Mutating a minibinder against Gyeongsanvirus internal virion protein A

The target was internal virion protein A from Gyeongsanvirus, possibly a single domain of it.

Target sequence: MNGLPSEMNLLLGFRTSNRLYAVVWGEEIVAVFGIGGVPGVIGFPWMLASPSLSKIRKSFLRECREYVAGMLQEYRHLENYVWAKNEVHIQWLKWLGFEFEPAAPFGINDEPFHRFYRSM

Starting binder sequence: MADDYEEYSLRGGNVRLRLIPVPDGDEYLAYLELLNVEDDEVLFRRSTRFRRRGGRRAVVEFDRSDDDEDAAPSSSSLIVIIIIIN

Folding the sequences together gives this model.
């Protein structure tokens, strides 16, 4: 399970998300993202992306700052975990203004993950 | 052919994701679905209405409605991990 979500974690993320977004390029889904949690208290943003997202990466990342700002305003605190070997997404999250804890074992296989977060 | 839906499969799991835009006048009714690949059972579906604009990119938002779905407040224990590209 090299940092990919289990089927159950993905289904749970879809079912508990207050907002879901599908990113479309041409006739292809290139990403799905969303956020669950308790408005005014804490939000758990997440994203599932395909390799095709790279075709619109720069413009999409620019828009993501607006989504993160809106999420932060709605939830007041955002956090989640990212696989420590996912260097590309770690850099995206840093560019989006998230702070990071050192990597630590997490999940079923105790793979290294960083907790990332941002608060108003 | 322009009305075909898009799919991509998730790694190694028994699920796949698809988005189905159905024309409805000058708008689309879009369905975002997660399916079990073995029997095509729809495990999750959410729909929304959007107006297609010119250009190749869109972001389609699917909000939860209290009236349209089961309440499932799986609160602070939810962990949703950002997925690797490539």
């Amino acid at each position: 399970m090299n940092g990919l979500p289990s089927e159950m974690n993905l289904l749970l993320g879809f079912r508990t998300s207050n907002r879901l977004y599908a990113v479309v390029w041409g006739e292809e889904i290139v990403a799905v993202f969303g956020i669950g949690g308790v408005p005014g208290v804490i939000g758990f943003p997440w994203m599932l992306a395909s390799p095709s997202l790279s075709k619109i990466r720069k413009s999409f990342l620019r828009e993501c700052r607006e989504y993160v700002a809106g999420m932060l305003q709605e939830y007041r605190h955002l956090e989640n975990y990212v696989w420590a070997k996912n260097e590309v997404h770690i850099q995206w999250l840093k560019w989006l203004g998230f702070e990071f804890e050192p990597a630590a074992p997490f999940g079923i296989n105790d793979e290294p993950f960083h907790r990332f977060y941002r608060s108003m | 052919m322009a009305d075909d839906y898009e799919e991509y499969s998730l790694r190694g799991g028994n699920v796949r994701l698809r988005l189905i835009p159905v024309p409805d006048g000058d708008e689309y009714l879009a369905y975002l679905e997660l399916l079990n690949v073995e029997d095509d059972e729809v495990l999750f579906r959410r729909s929304t209405r959007f107006r297609r604009r010119g250009g190749r990119r869109a972001v389609v938002e699917f909000d939860r409605s209290d009236d349209d779905e089961d309440a499932a407040p799986s609160s602070s224990s939810l962990i949703v991990i950002i997925i690797i590209i490539n």

Every structure and binding outcome here was computed, and nothing was tested at the bench.

1. The first design combined p.Phe44Val, p.Arg64Trp, p.Ser75Phe and p.Leu78Ser, and ranked worse than the starting binder, which remained the template. Binder Phe44 had packed against target Phe14, Arg15 and Leu20, while binder Arg64 had hydrogen-bonded to the target backbone from Arg15 to Asn18. The other mutations fell in a loop with little contact. No reliable pose emerged, so the loss could not be traced to one mutation.

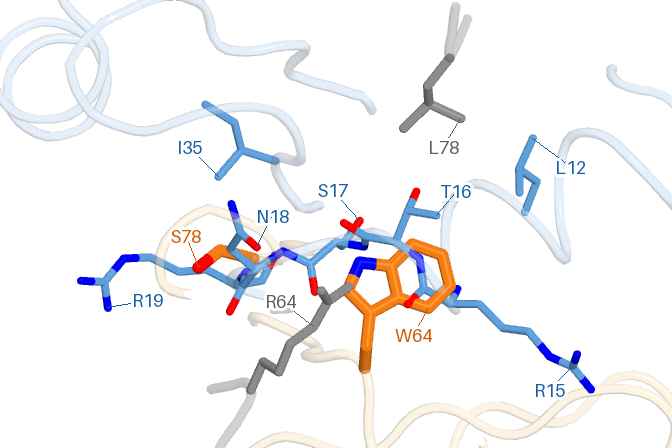
Mutations p.Arg64Trp and p.Leu78Ser, overlaid on the earlier pose near target Leu12 and Arg15 to Arg19, with old side chains gray, new ones orange and target residues blue. Dashes in these pictures mark polar contacts in a single prediction; some don't hold up in repeat predictions, and the text doesn't count them.

2. Together, p.Ala2Leu, p.Arg64Asp and p.Ile84Leu were computed to be unfavorable. Binder Ala2 had no stable contact, and Ile84 only grazed the target. Aspartate cannot donate arginine's side-chain hydrogen bonds, which may have mattered at position 64, but the complex was too uncertain to show this.

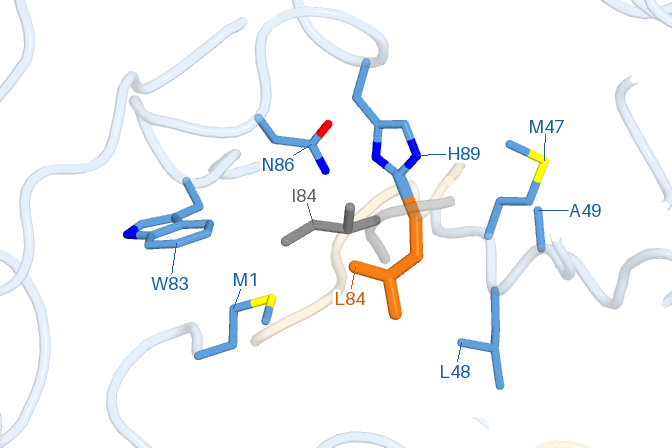
Mutation p.Ile84Leu near target Ala49, Asn86 and His89.

3. With p.Ser74Asp alone, the ranking was essentially unchanged, and the template stayed. Neither serine nor aspartate at this binder loop position held a contact with the target, which probably explains why the added charge made no difference.

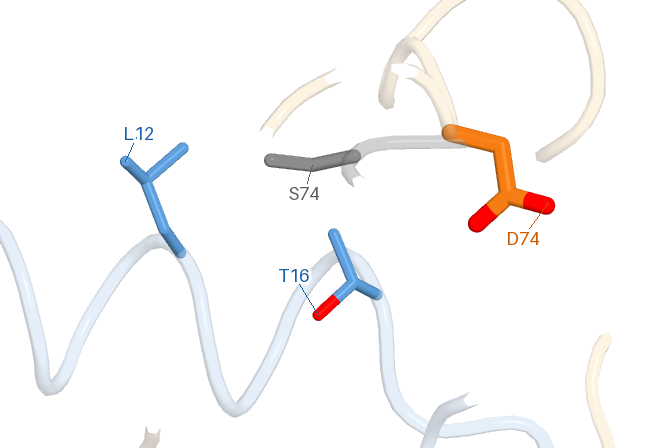
Mutation p.Ser74Asp with target Leu12 and Thr16.

4. The p.Gly12Val design was predicted to bind much more tightly and became the template. Glycine, in the binder's first strand, had made no lasting contact, whereas valine packed against target Ser6, Leu10 and Leu48. Binder Leu17 and Leu34 also reached target Leu10, although some packing on target Leu20 was lost. Glycine is flexible and forms strands poorly, so replacing it may have steadied the strand as well as adding contact.

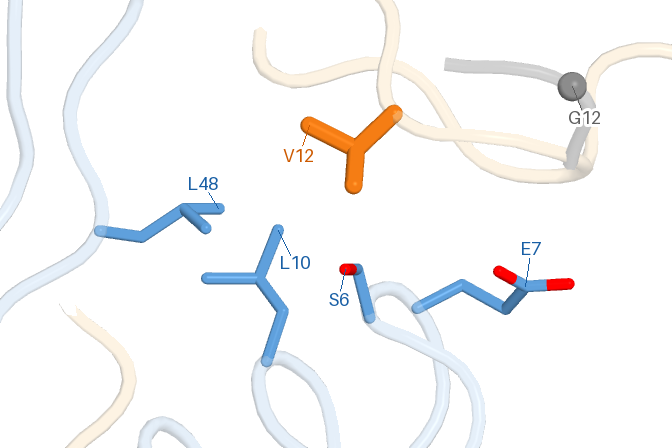
Mutation p.Gly12Val among target Ser6, Glu7, Leu10 and Leu48, with the old binder overlaid on the new pose.

5. Next came p.Leu19Val, which ranked far worse and was dropped. Leucine in the binder's second strand had rested against target Ile29, and with valine the complex could not be placed reliably. Valine is also hydrophobic, but it is shorter and branches nearer the backbone, suggesting that this site depended on leucine's reach and shape.

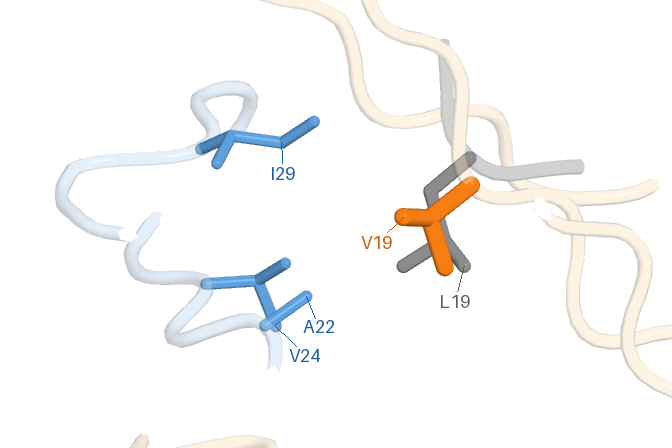
Mutation p.Leu19Val beside target Ala22, Val24 and Ile29.

6. Combining p.Val59Ile, p.Ile81Thr and p.Ile85Val was computed to be neutral. Binder Ile59, in the fifth strand, kept valine's packing on target Tyr21, Val23 and Phe33 and added Phe60 and Tyr67. In the binder's tail, Thr81 settled against target Asn2, Tyr81 and Phe113, and Val85 formed a backbone hydrogen bond with target Ala49. The extra contacts brought no gain, and the template stayed.

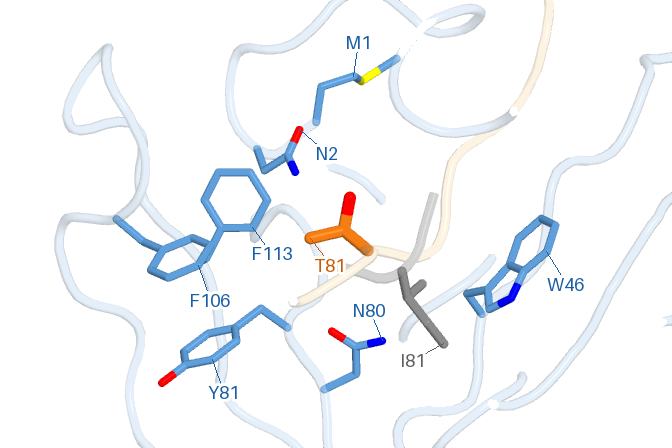
Mutation p.Ile81Thr near target Asn2, Tyr81 and Phe113.

7. A design with p.Val12Ala, p.Leu17Ile, p.Arg64Ile and p.Ile83Val ranked level with the template and was not adopted. Binder Ala12 only brushed the target, Ile17 kept target Phe14 and Val32 but lost Leu10, and Val83 gained packing on target Gly3 to Pro5. Binder Ile64 gave up arginine's side-chain hydrogen bonds but retained the backbone bond to target Asn18 and packed on Leu20. In this combination, at least, neither Val12 nor Arg64 was indispensable.

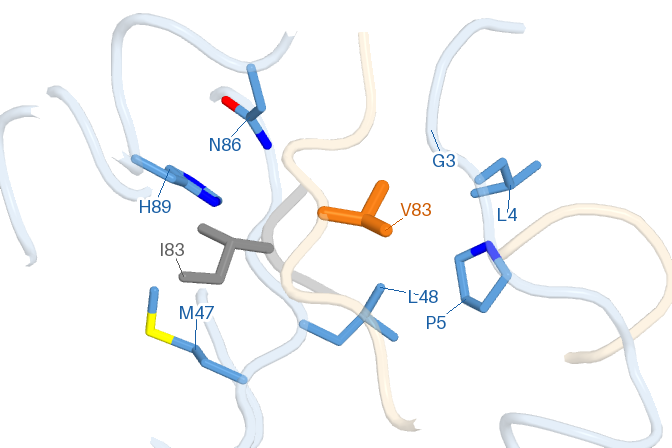
Mutation p.Ile83Val near target Gly3, Leu4, Pro5 and Met47.

8. Much weaker binding was predicted for p.Ser9Asp, p.Arg46His and p.Ser77Glu together. Arg46, in the binder's fourth strand, had hydrogen-bonded to the backbone of target Phe14 and Ser17, while the shorter histidine only packed on Phe14. Binder Asp9 gained a backbone bond to target Ile29, Glu77 made marginal contact, and the pose shifted. Losing arginine's bonds was a plausible cause, though it was not tested alone.

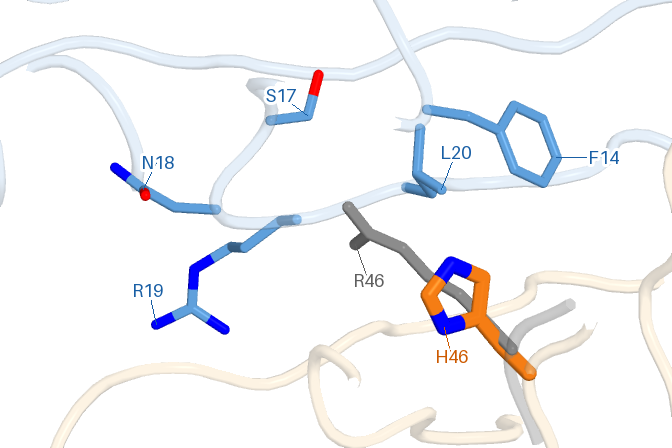
Mutation p.Arg46His beside target Phe14, Ser17 and Leu20.

9. The single mutation p.Leu78Phe left the ranking about where it was and was not kept. This binder loop residue exchanged packing on target Phe44 for packing on target Leu12, apparently trading one hydrophobic contact for another of similar value.

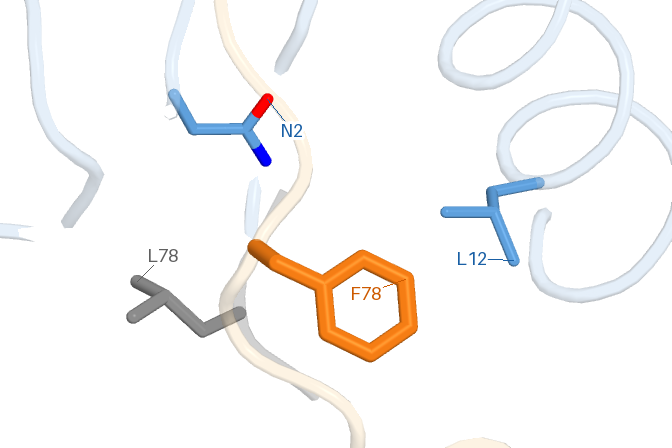
Mutation p.Leu78Phe near target Asn2 and Leu12, with the old binder overlaid on the new pose.

10. The combination of p.Arg57Ile, p.Ile81Arg and p.Ile83Pro was computed to be favorable, and it became the template. Binder Ile81 had only skimmed the target, but arginine packed on target Phe44 and Tyr81 and formed a salt bridge with Glu79. Binder Pro83 exchanged a backbone bond to target Met47 for packing on Asn2 and Phe113. Binder Ile57 still touched target Ile56 and Ser59 but lost the salt bridge to Glu63. Better anchoring of the tail may have outweighed that loss.

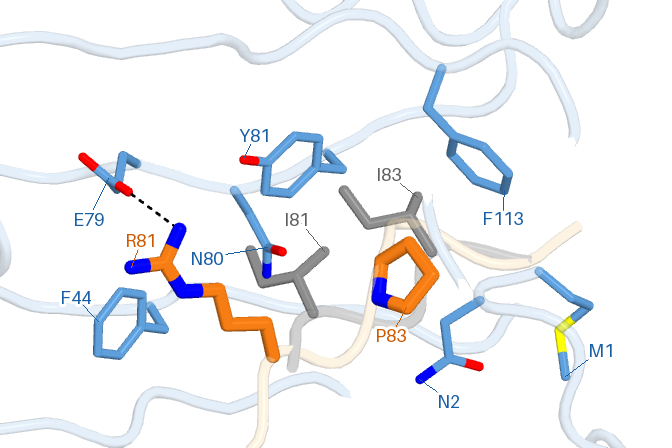
Mutations p.Ile81Arg and p.Ile83Pro near target Asn2, Phe44, Glu79, Tyr81 and Phe113, with the old binder overlaid on the new pose.

11. Introducing p.Glu61Arg, p.Phe62Ser, p.Asp63Glu and p.Ile85Leu gave a far worse ranking. Binder Glu61 had formed a salt bridge with target Arg19, and arginine put a like charge there instead. Binder Ser62 and Glu63 preserved the backbone bond to target Leu20 and the salt bridge to Arg19, respectively, while Leu85 lost backbone bonds to target Met47 and Ala49. Repulsion probably contributed, but the other mutations could have too.

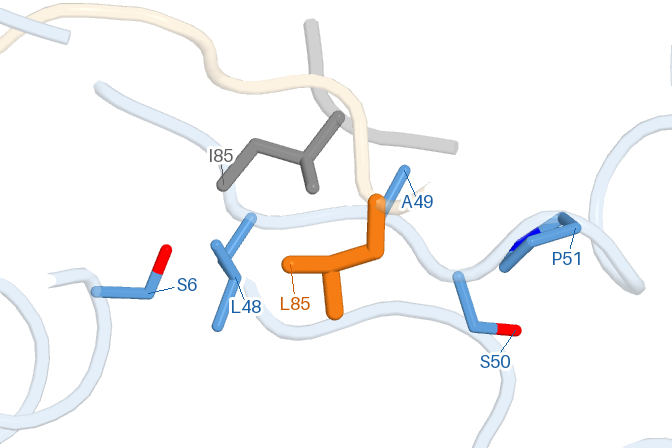
Mutation p.Ile85Leu near target Leu48, Ala49 and Ser50, with the old binder overlaid on the new pose.

12. No real change in binding was predicted for p.Leu19Tyr, p.Phe44Trp, p.Asp63Leu and p.Arg81Ile, so the template stayed. Binder Tyr19 extended beyond target Ile29 to Val24 and Glu27, and Trp44 hydrogen-bonded to the backbone of target Phe14. Binder Leu63 and Ile81 lost the salt bridges to target Arg19 and Glu79. The pose moved, and gains and losses may have canceled.

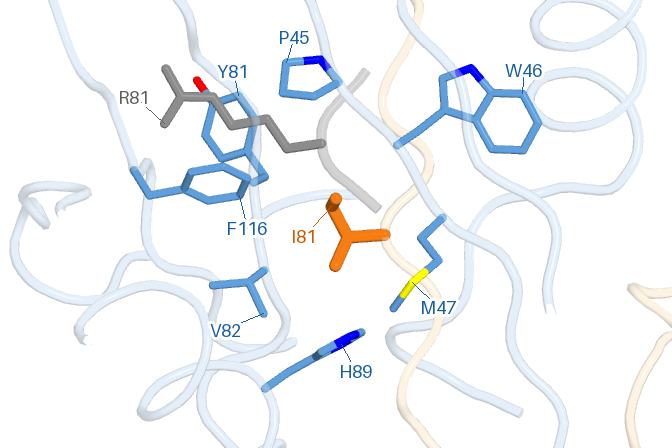
Mutation p.Arg81Ile near target Trp46, Tyr81 and Val82, with the old binder overlaid on the new pose.

13. On its own, p.Leu19Tyr ranked worse. The tyrosine kept target Ile29 and added Val24, but binder Tyr8 lost its packing on target Val24 and Glu27, and binder Ser9 lost a backbone bond to Ile29. The larger ring may have crowded out the neighboring strand. Taken with the valine result, this suggested that leucine was about the size that fitted.

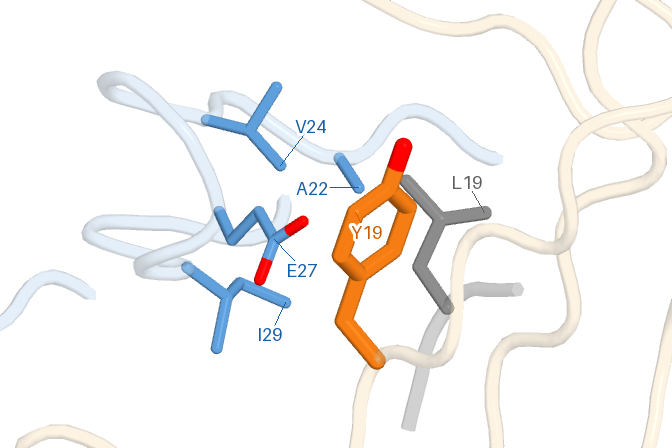
Mutation p.Leu19Tyr beside target Ala22, Val24, Glu27 and Ile29.

14. The set p.Glu61Asn, p.Phe62Tyr and p.Ile84Leu was computed to be strongly unfavorable. Binder Asn61 lost the salt bridge to target Arg19 and the packing on Tyr21, and Tyr62 touched target Leu20 without the former backbone bond. Binder Asp63 and Arg64 lost bonds too, suggesting that the pairing between binder and target strands had frayed. Binder Leu84 also let go of target Tyr81, His89 and Phe116, so the cause remained uncertain.

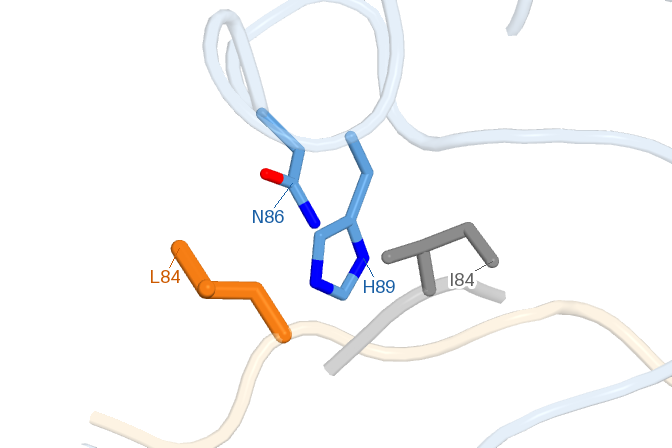
Mutation p.Ile84Leu near target Asn86 and His89, with the old binder overlaid on the new pose.

15. With p.Val12Ser, p.Ser47Ala and p.Ala58Phe, the design ranked much like the template, which was retained. Binder Ser12 only grazed the patch that valine had covered, and position 47 stayed clear of the target. Binder Phe58 added packing to its backbone bond with target Val24. Either this compensated, or position 12 mainly benefited from not being glycine.

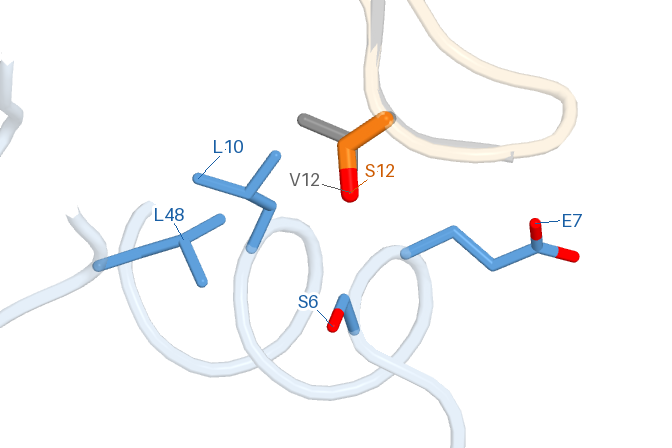
Mutation p.Val12Ser among target Ser6, Glu7, Leu10 and Leu48.

16. Tighter binding was predicted for p.Leu17Ile, p.Asp63Glu and p.Val80Pro, and all were carried forward. Binder Ile17 kept target Leu10, Phe14 and Val32 and added Ile29, while Glu63 maintained the salt bridge to target Arg19. Binder Pro80 gave up packing on target Leu12 and Thr16, though it may have stiffened the tail. The contacts did not clearly explain the gain.

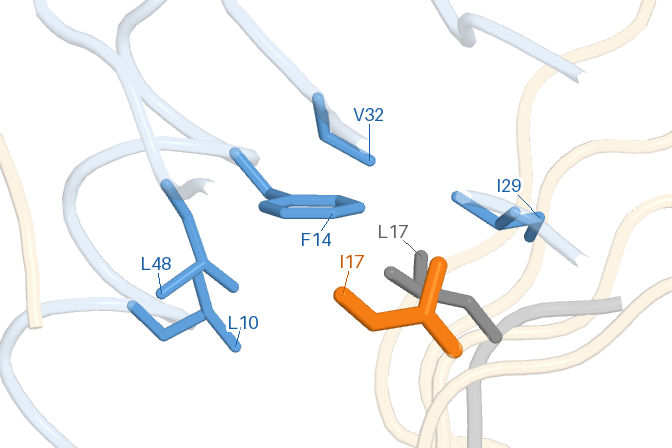
Mutation p.Leu17Ile among target Leu10, Phe14, Ile29 and Val32.

17. A design carrying p.Tyr8Lys, p.Ile57Lys, p.Ala58Leu and p.Glu61Ile ranked better and became the template. Binder Lys8 kept most of tyrosine's packing and added a salt bridge to target Glu27. Binder Lys57 restored the hydrogen bond to target Ser59 and the salt bridge to target Glu63, and Leu58 kept the backbone bond to target Val24. Binder Ile61 packed on target Arg19 and Tyr21 without glutamate's salt bridge, which was therefore not essential here. Lysine combines a greasy stem with a charged tip, which may have suited both sites, though no mutation was isolated.

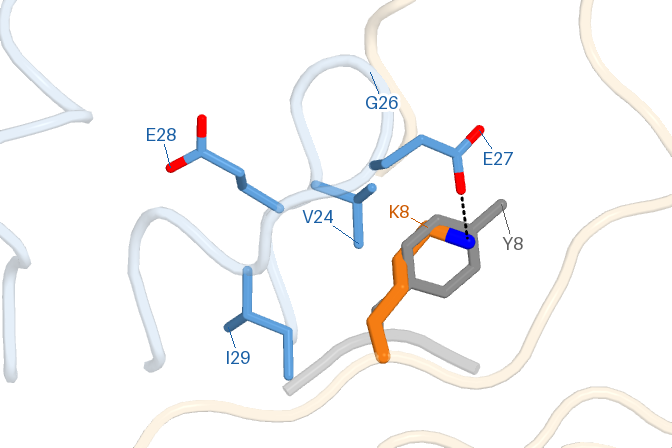
Mutation p.Tyr8Lys near target Val24, Glu27, Glu28 and Ile29.

Design 17 was the best overall, ranking far better than the starting binder with a confidently predicted interface.

Final binder sequence: MADDYEEKSLRVGNVRIRLIPVPDGDEYLAYLELLNVEDDEVLFRRSTRFRRRGGRKLVVIFERSDDDEDAAPSSSSLIPRIPIIN

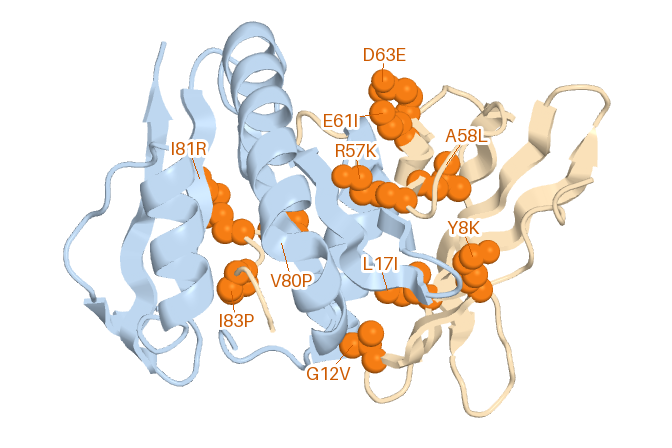
The final complex, with the target pale blue, the binder pale orange and side chains that differ from the start as orange spheres.

The predictions favored a binder whose fifth strand paired, through the backbone of positions 58, 60 and 62, with target Val24, Ala22 and Leu20. Hydrophobic side chains at binder positions 10, 17, 19, 32, 34 and 44 covered the surface around target Leu10, Phe14, Leu20 and Ile29. Valine in place of glycine at binder position 12 gave the clearest gain, and leucine suited position 19. Around this core, the favored designs had arginines at binder positions 46 and 64 bonding to the target backbone, and complementary charges: binder Lys8, Lys57 and Arg81 faced target Glu27, Glu63 and Glu79, and binder Glu63 faced target Arg19.

The predictions argued against glycine at binder position 12 and valine or tyrosine at 19. Less firmly, because the mutations came in groups, they disfavored a positive charge beside target Arg19, replacing binder Arg46 or Phe62, and loosening the strand pairing.